# Antibody variants against a UPF0033 domain protein

The target is a UPF0033 domain-containing protein from unclassified Candidatus Omnitrophota, and the sequence shown may be a single domain of it. The site covers one face of a helix, neighboring loops and parts of the adjacent strands.

Target sequence: MTGMQDAAVMTVDVRDMTCAQALAVVARAISHRANGQRLHVLYNAQDVKRDLMVWAADRGVKMSEAGPDRLQVHR

Starting antibody Fv: VH: QVQLVQSGAEVKKPGASVKVSCKAFGYTFTAYRMHWVRQAPGQGLEWVGWIDPSDGGTNYAQKFQGRVTMTRDTSISTAYMELSRLRSDDTAVYYCARLLVSKSLPEIWGQGTMVTVSS VL: DIQMTQSPSSVSASVGDRVTIACRASESIGILLNWYQQRPGKAPQLLIYAANILASGVPSRFSGSGSGTDFTLTINSLQPEDFATYYCQQEFGLPLTFGGGTKLEIK

Predicted complex (target, then binder):
Amino acid sequence: MTGMQDAAVMTVDVRDMTCAQALAVVARAISHRANGQRLHVLYNAQDVKRDLMVWAADRGVKMSEAGPDRLQVHR
Amino acid sequence: QVQLVQSGAEVKKPGASVKVSCKAFGYTFTAYRMHWVRQAPGQGLEWVGWIDPSDGGTNYAQKFQGRVTMTRDTSISTAYMELSRLRSDDTAVYYCARLLVSKSLPEIWGQGTMVTVSS
Amino acid sequence: DIQMTQSPSSVSASVGDRVTIACRASESIGILLNWYQQRPGKAPQLLIYAANILASGVPSRFSGSGSGTDFTLTINSLQPEDFATYYCQQEFGLPLTFGGGTKLEIK
């Protein structure tokens, strides 16, 4: 073992990004995570949230709210 | 410190197999897919595939399907790539990489493993 | 498979110059385009991801632009350490594919 475990949920910060940038960053994170890894997305724009939720639905990615300004991407 | 450390150089004859190891340090090995990329001498980069260390799932480039097997041993945070029925055009440096997930989780490549296939 | 075409295959430039490298995808990849630098004898290093986001520790003289099929890497005020080969790489789809590379020589 490396001597330190990653105990935190993987968090991707897309605050202050354009919708295109946010989609690209989230898509990249999902493609590189291991299948059991939970992912949270921090956002601060409603159009980004809306576009992420639409994108997720279109791709069969389970994505839901995990609190104010935070989405979660399920396994 | 986060790093990927690969096994040493290999010299093989055509028809043999080679198994390259990649040991992860400084991060949760099972949380991220491990990619393998090769580079023939003087040539560009070629993606071989990935392994998901959490469940052992794999995805191989079609060119390598049937000849490559990727495995892992989670107890020692180590990924493996085995390439069988070697031929001279398999001569390359083979890299493992944890591709970038976010700015806080930067991209890390192993140092590369030279595999030479010669008669 | 998505083919990535880089141009030029090599370029010779002086310290302080501005260098531009082009990359074209055979189909639209949105902004899922990365740029790598590879110095001789070393593993590739990510410079830019998502077309224009600099990886950690990458100097601001590097920049990326483009979307869809046409992408550009720009190096402003070229430095001696920028002598390397540069690769674009798409991650819109599997298999991941790289451009053929652009060798940058400092004259």
């Amino acid at each position: 073992m490396t001597g330190m475990q990653d105990a935190a949920v993987m968090t991707v910060d897309v605050r202050d990004m354009t919708c295109a940038q946010a989609l690209a960053v989230v898509a990249r994170a999902i493609s590189h995570r291991a299948n059991g890894q939970r992912l949270h997305v921090l956002y601060n724009a409603q159009d980004v949230k809306r576009d992420l939720m639409v994108w997720a639905a279109d791709r069969g990615v389970k994505m839901s709210e995990a609190g104010p300004d935070r989405l979660q991407v399920h396994r | 410190q986060v790093q990927l450390v690969q096994s040493g150089a290999e010299v093989k004859k055509p028809g043999a197999s080679v198994k390259v190891s990649c040991k992860a340090f400084g991060y949760t090995f099972t949380a991220y897919r491990m990619h393998w990329v090769r580079q023939a001498p003087g040539q560009g980069l070629e993606w071989v595939g990935w392994i998901d260390p959490s469940d052992g799932g794999t995805n191989y480039a079609q060119k390598f399907q049937g000849r490559v097997t990727m495995t892992r041993d989670t107890s020692i945070s180590t990924a493996y790539m085995e390439l069988s029925r070697l031929r001279s055009d398999d001569t390359a440096v083979y890299y493992c990489a944890r591709l970038l997930v976010s700015k806080s989780l930067p991209e890390i490549w192993g140092q590369g493993t030279m595999v030479t296939v010669s008669s | 498979d998505i083919q990535m075409t880089q141009s030029p295959s090599s370029v010779s430039a002086s310290v302080g110059d501005r260098v531009t490298i082009a990359c074209r995808a055979s189909e639209s990849i949105g902004i899922l385009l990365n740029w790598y630098q590879q110095r001789p004898g070393k593993a590739p290093q990510l410079l830019i991801y998502a077309a224009n986001i600099l990886a950690s520790g990458v100097p601001s003289r590097f920049s990326g632009s483009g979307s869809g099929t046409d992408f550009t890497l720009t190096i402003n005020s070229l430095q001696p350490e920028d002598f390397a080969t540069y690769y674009c790489q798409q991650e819109f789809g599997l298999p991941l594919t790289f451009g053929g590379g652009t060798k940058l020589e400092i004259k």

On the target, the helical face runs from A20 to H32 and leads into a loop carrying R33, A34 and N35, while M10 lies on a strand. Numbering is sequential along each chain, with no antibody scheme applied.

All structures and effects on binding here are computed, so they are plausible estimates rather than measurements. Each variant makes one replacement in the running best, initially the starting Fv.

## Heavy T28S

Heavy T28 in CDR-H1 only grazes target D6. With serine, predicted binding is about the same, and threonine stays. Serine grazes D6 too, so the methyl group seems dispensable. New packing of heavy H35 on target H32 and light Y49 on target V25 brings no evident benefit.

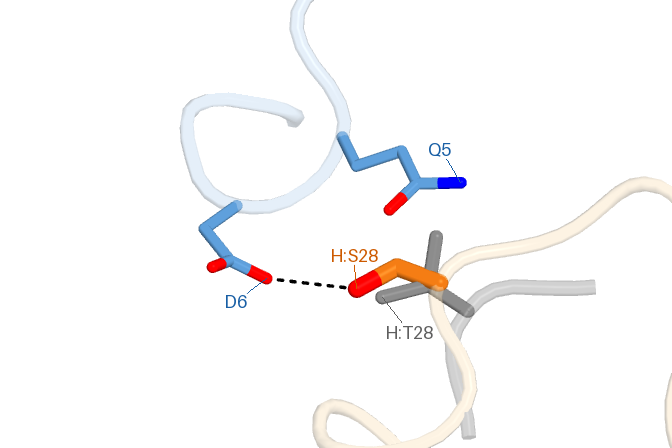
Heavy T28S beside target Q5 and D6, with the old side chain gray, the new one orange and target residues blue. Each close-up shows one of several predicted models, with close polar atoms joined by dashes; the text counts only contacts that most of the models share.

## Heavy D52Y

Heavy D52 in CDR-H2 rests against target A34 and N35, hydrogen bonding to the backbone and side chain of N35. Tyrosine makes predicted binding weaker and is dropped. The variant has no reliable pose, but a bulky ring probably cannot reproduce the short carboxylate's bonds.

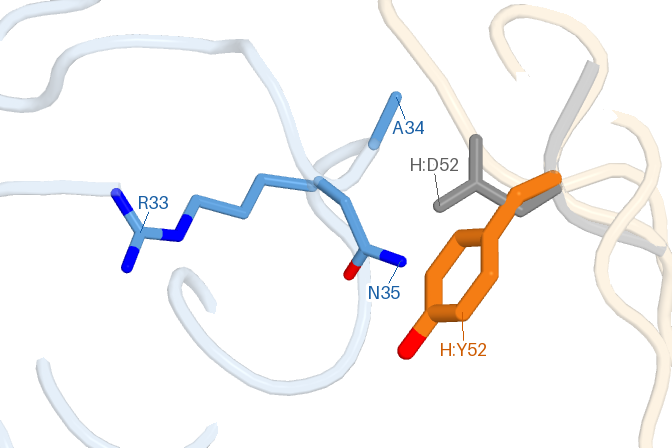
Heavy D52Y laid onto the earlier design's pose, with target R33, A34 and N35.

## Heavy Y27L

Heavy Y27 in CDR-H1 has no consistent target contact. Predicted binding hardly changes with leucine, so tyrosine remains. Leucine just brushes target D6, apparently too lightly to matter.

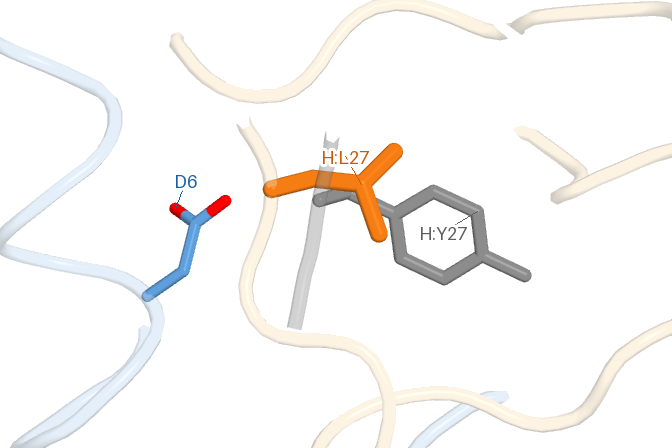
Heavy Y27L near target D6.

## Light I31L

Light I31 in CDR-L1 packs against target A20, Q21 and A24. Predicted binding is far stronger with leucine, and this variant becomes the running best.

Leucine packs against A20 and Q21. Elsewhere, heavy V101 gains contact with target H32, and heavy L100 stops packing against target R28. Moving the side chain's branch away from the backbone may let the helix settle better, though the contacts alone do not explain so large a gain.

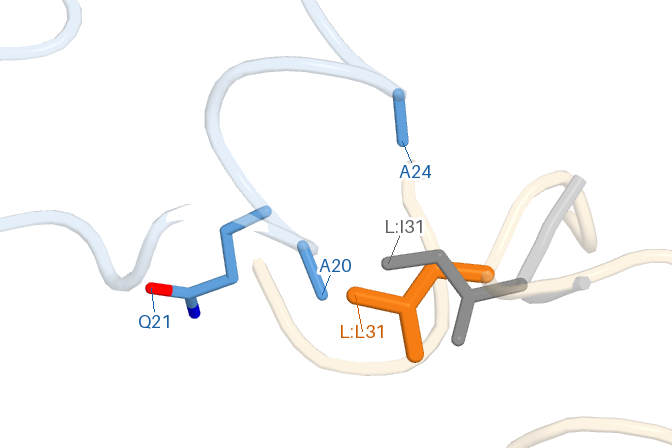
Light I31L with target A20, Q21 and A24.

## Light E91Y

Light E91 in CDR-L3 lies against target R28, forms a salt bridge with it and hydrogen bonds to target H32. Tyrosine leaves predicted binding far weaker, so glutamate stays. No dependable pose emerges. The likely cost is removing the arginine's charge partner while crowding it with a ring.

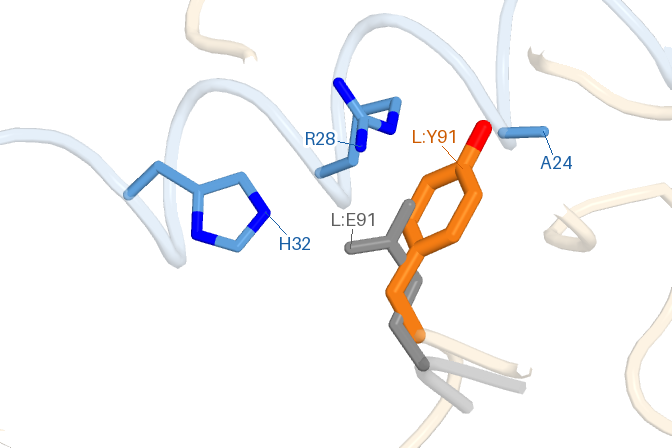
Light E91Y laid onto the earlier design's pose, with target A24, R28 and H32.

## Heavy L99P

Heavy L99 in CDR-H3 sits against target H32. Proline gives far stronger predicted binding and is carried forward. It touches the same histidine, so no new contact accounts for the gain. Its ring restricts the backbone and may hold CDR-H3 in a shape that suits the helix.

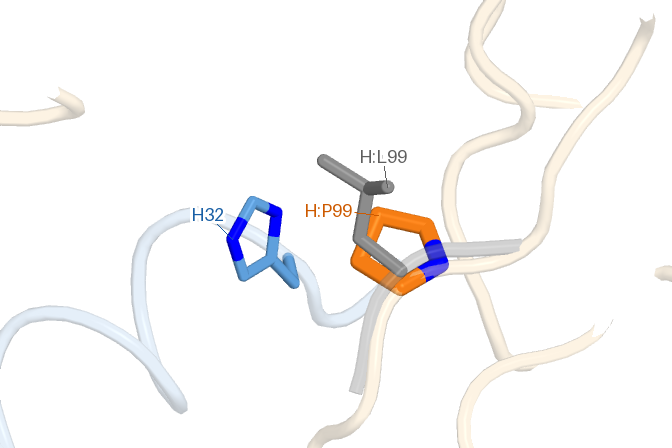
Heavy L99P beside target H32.

## Light I53F

Light I53 in CDR-L2 contacts target M17. Predicted binding weakens with phenylalanine, and isoleucine is retained. The ring reaches target Q21 and V25 as well as M17, but light N52 loses a hydrogen bond it makes to Q21 in the running best. The extra bulk may disturb more than its packing repays.

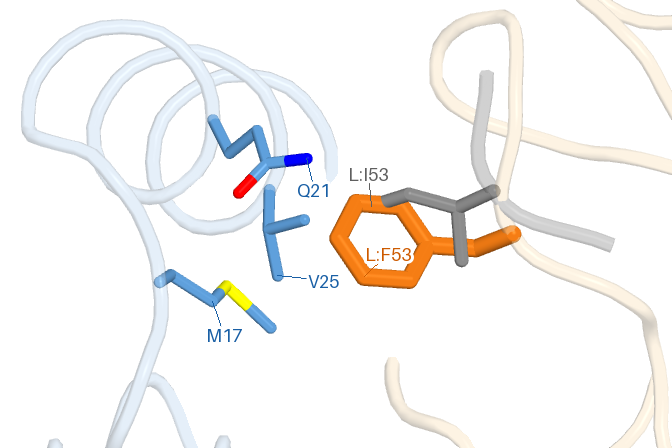
Light I53F with target M17, Q21 and V25.

## Heavy R33P

Heavy R33 in CDR-H1 hydrogen bonds to the backbone of target S31 and R33 and to target N35. It also packs against target H32 and R33, and its backbone bonds to that of H32. With proline, predicted binding is far weaker, and the variant is set aside.

The packing survives, but all these hydrogen bonds vanish, and heavy V101 loses target A29. Proline has neither a backbone NH nor a polar side chain, which probably leaves the end of the helix without its partners.

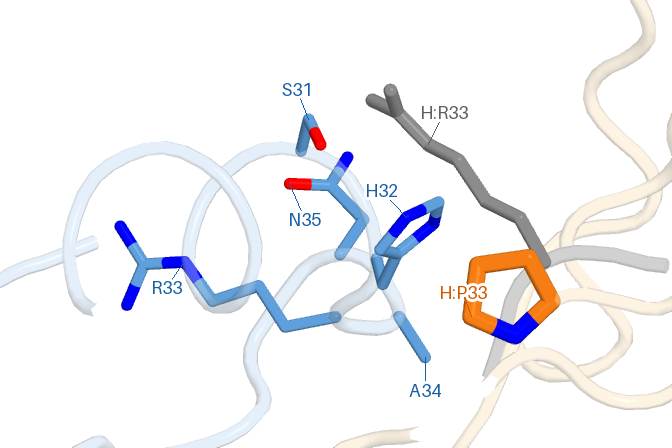
Heavy R33P with target S31, H32, R33, A34 and N35.

## Light L32W

Light L32 in CDR-L1 rests on target A24. Far weaker predicted binding follows with tryptophan, so leucine stays. The indole contacts target A27 instead, suggesting that it is too large for the space over A24.

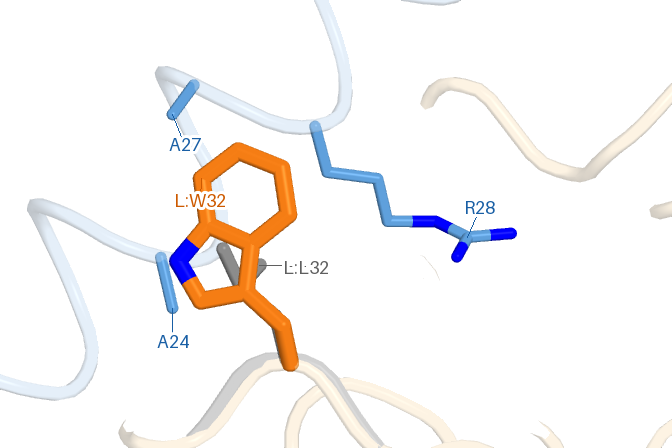
Light L32W with target A24, A27 and R28.

## Light N52S

Light N52 in CDR-L2 hydrogen bonds to target Q21. Serine leaves predicted binding essentially level and is not adopted. The shorter side chain scarcely reaches Q21, so this bond appears to be worth little, and its loss alone is unlikely to explain light I53F.

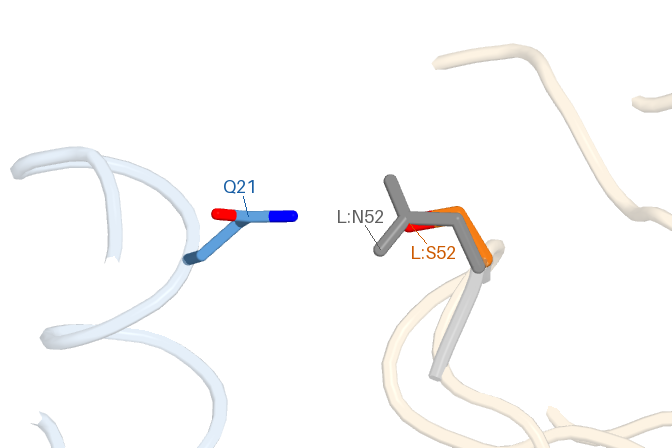
Light N52S beside target Q21.

## Heavy S102D

Heavy S102 in CDR-H3 lightly touches target T11. Predicted binding is much the same with aspartate, and the running best stands. Aspartate skims target M10 and T11, while heavy H35 gains a hydrogen bond to target H32. The position seems peripheral enough to accept a charge.

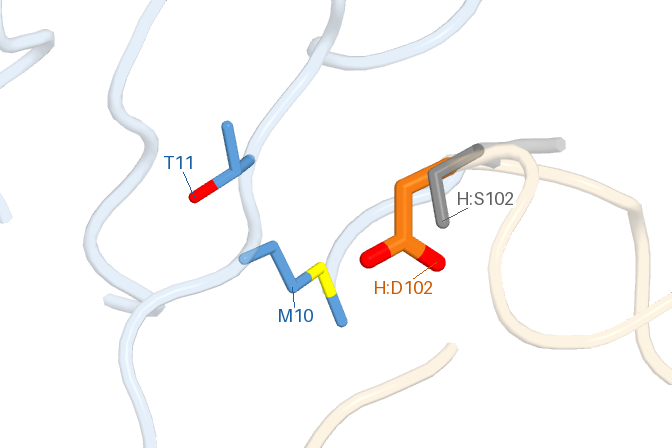
Heavy S102D near target M10 and T11.

## Heavy V101Q

Heavy V101 in CDR-H3 nestles among target M10, A29 and H32, between strand and helix. Glutamine makes predicted binding far weaker and is discarded. It keeps M10 and H32 but loses A29. A longer, polar side chain probably fits this largely nonpolar spot poorly.

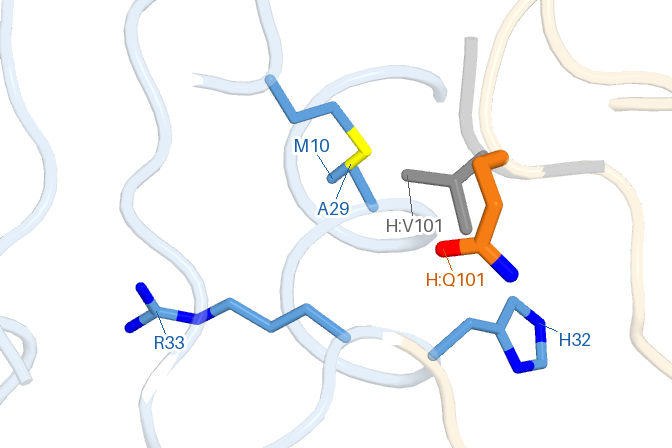
Heavy V101Q with target M10, A29, H32 and R33.

## Heavy L100K

Heavy L100 in CDR-H3 hydrogen bonds through its backbone to target R28. Predicted binding is weaker with lysine, so leucine remains. The backbone bond persists, heavy H35 gains a bond to target H32, and light L32 reaches target A27. A positive charge near R28 may outweigh these additions.

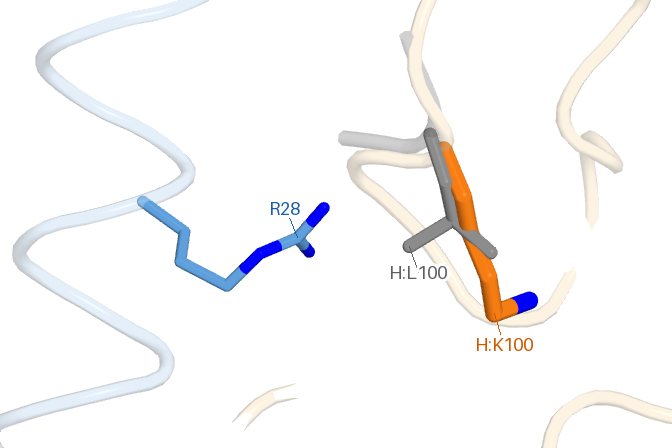
Heavy L100K beside target R28.

## Heavy L105D

Heavy L105 in CDR-H3 makes no lasting contact with the target. Aspartate strengthens predicted binding and joins the running best.

It makes no lasting contact either. Heavy H35 gains a hydrogen bond to target H32, but that also appears with heavy S102D and L100K, neither of which improves the design. The contacts leave the gain unexplained, although an effect on loop shape or overall charge is possible.

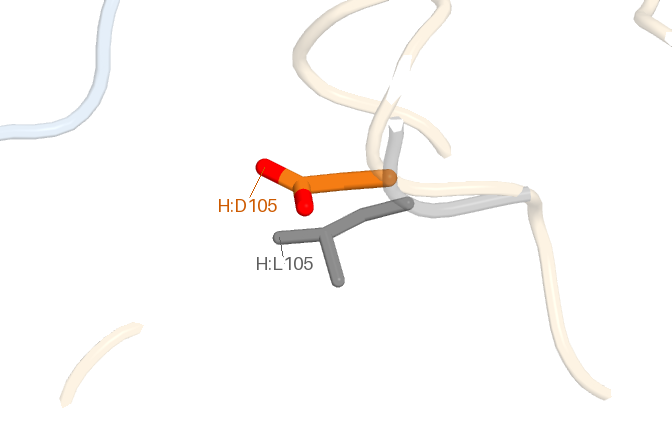
Heavy L105D, with no target residue close enough to be drawn.

## Heavy P99L

Heavy P99 packs against target H32, and this replacement restores the starting leucine. The result is weaker predicted binding, so proline is kept. Leucine still touches H32, but heavy H35 loses its bond to that residue, and light L31 loses the contact it has by now with target A24. This again suggests that proline helps position the surrounding interface.

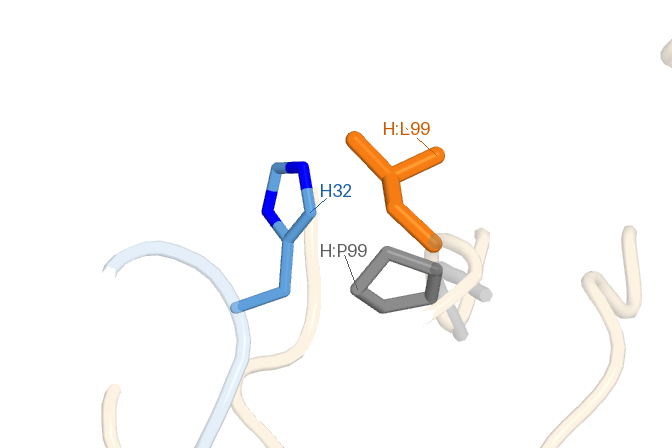
Heavy P99L beside target H32.

## Heavy D55I

Heavy D55 in CDR-H2 hydrogen bonds to target N35. Predicted binding barely shifts with isoleucine, and aspartate stays. Isoleucine packs against N35, while heavy R33 and D52 lose their bonds to that side chain and heavy R33 stops packing against target R33. The new packing may offset these losses, or they may matter little.

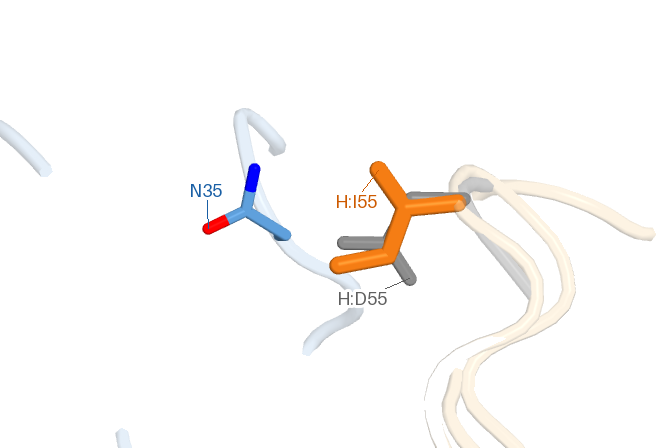
Heavy D55I beside target N35.

## Light I53Q

In the running best, light I53 only brushes target M17, Q21 and V25. Glutamine yields similar predicted binding and is not taken forward. Its contacts are equally faint, so this position seems to accept a flexible polar side chain more readily than a rigid ring.

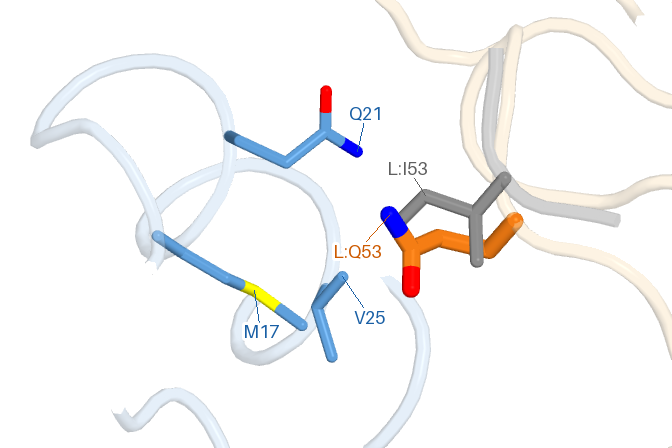
Light I53Q with target M17, Q21 and V25.

## Heavy S54Q

Heavy S54 in CDR-H2 hydrogen bonds to the backbone of target N35. With glutamine, predicted binding is roughly unchanged, and serine remains. Glutamine merely grazes target A34 and N35, suggesting that the serine's bond contributes little.

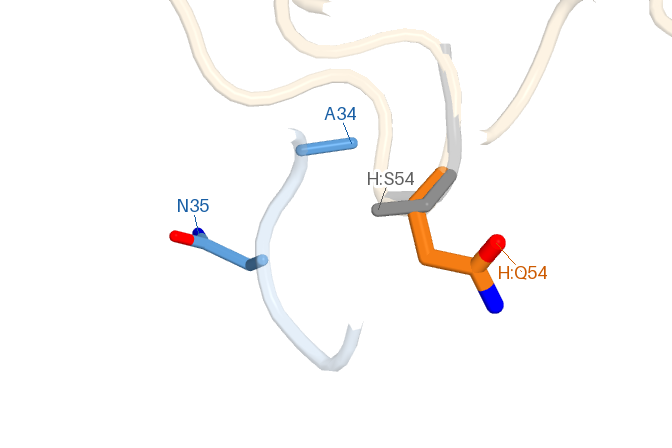
Heavy S54Q near target A34 and N35.

## Light I31L with heavy L99P/L105D

The best design overall carries light I31L and heavy L99P/L105D. Its predicted binding is far stronger than that of the starting Fv, and its interface is modelled with confidence.

Final sequence: VH: QVQLVQSGAEVKKPGASVKVSCKAFGYTFTAYRMHWVRQAPGQGLEWVGWIDPSDGGTNYAQKFQGRVTMTRDTSISTAYMELSRLRSDDTAVYYCARPLVSKSDPEIWGQGTMVTVSS VL: DIQMTQSPSSVSASVGDRVTIACRASESIGLLLNWYQQRPGKAPQLLIYAANILASGVPSRFSGSGSGTDFTLTINSLQPEDFATYYCQQEFGLPLTFGGGTKLEIK

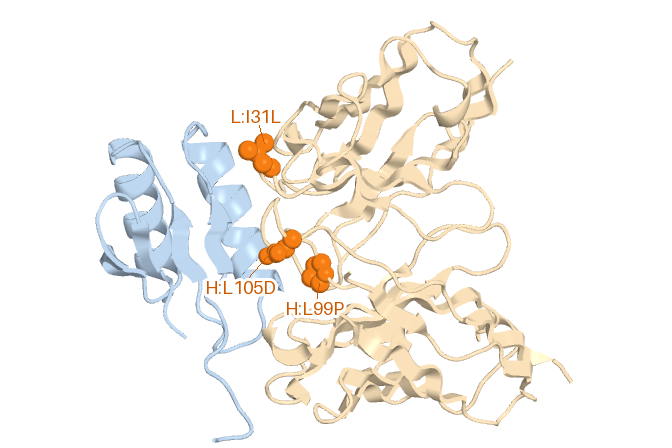
The final complex, with the target pale blue, the binder pale orange and the side chains of light I31L and heavy L99P/L105D as orange spheres.

## What this target wants from a binder

The predictions favor polar partners where the target helix ends and turns into the loop. Light E91 supplies an acid for target R28 and H32, heavy R33 offers hydrogen bonds to the target backbone from S31 to R33, and heavy D52 places a short carboxylate at target N35. Each is tested with only one drastic replacement, so gentler alternatives remain open.

Along the helix and beside target M10, they favor modest aliphatic side chains: leucine at light 31 and 32, and valine at heavy 101. In CDR-H3 they also prefer proline at heavy 99 and aspartate at heavy 105, probably for indirect reasons.

The predictions argue against aromatic bulk at heavy 52 and light 32, 53 and 91, proline at heavy 33, lysine at heavy 100 and glutamine at heavy 101. Heavy 27, 28, 54, 55 and 102 and light 52 tolerate the replacements tried without benefiting from them. Throughout, fit and charge appear to be better guides to predicted binding than added contacts.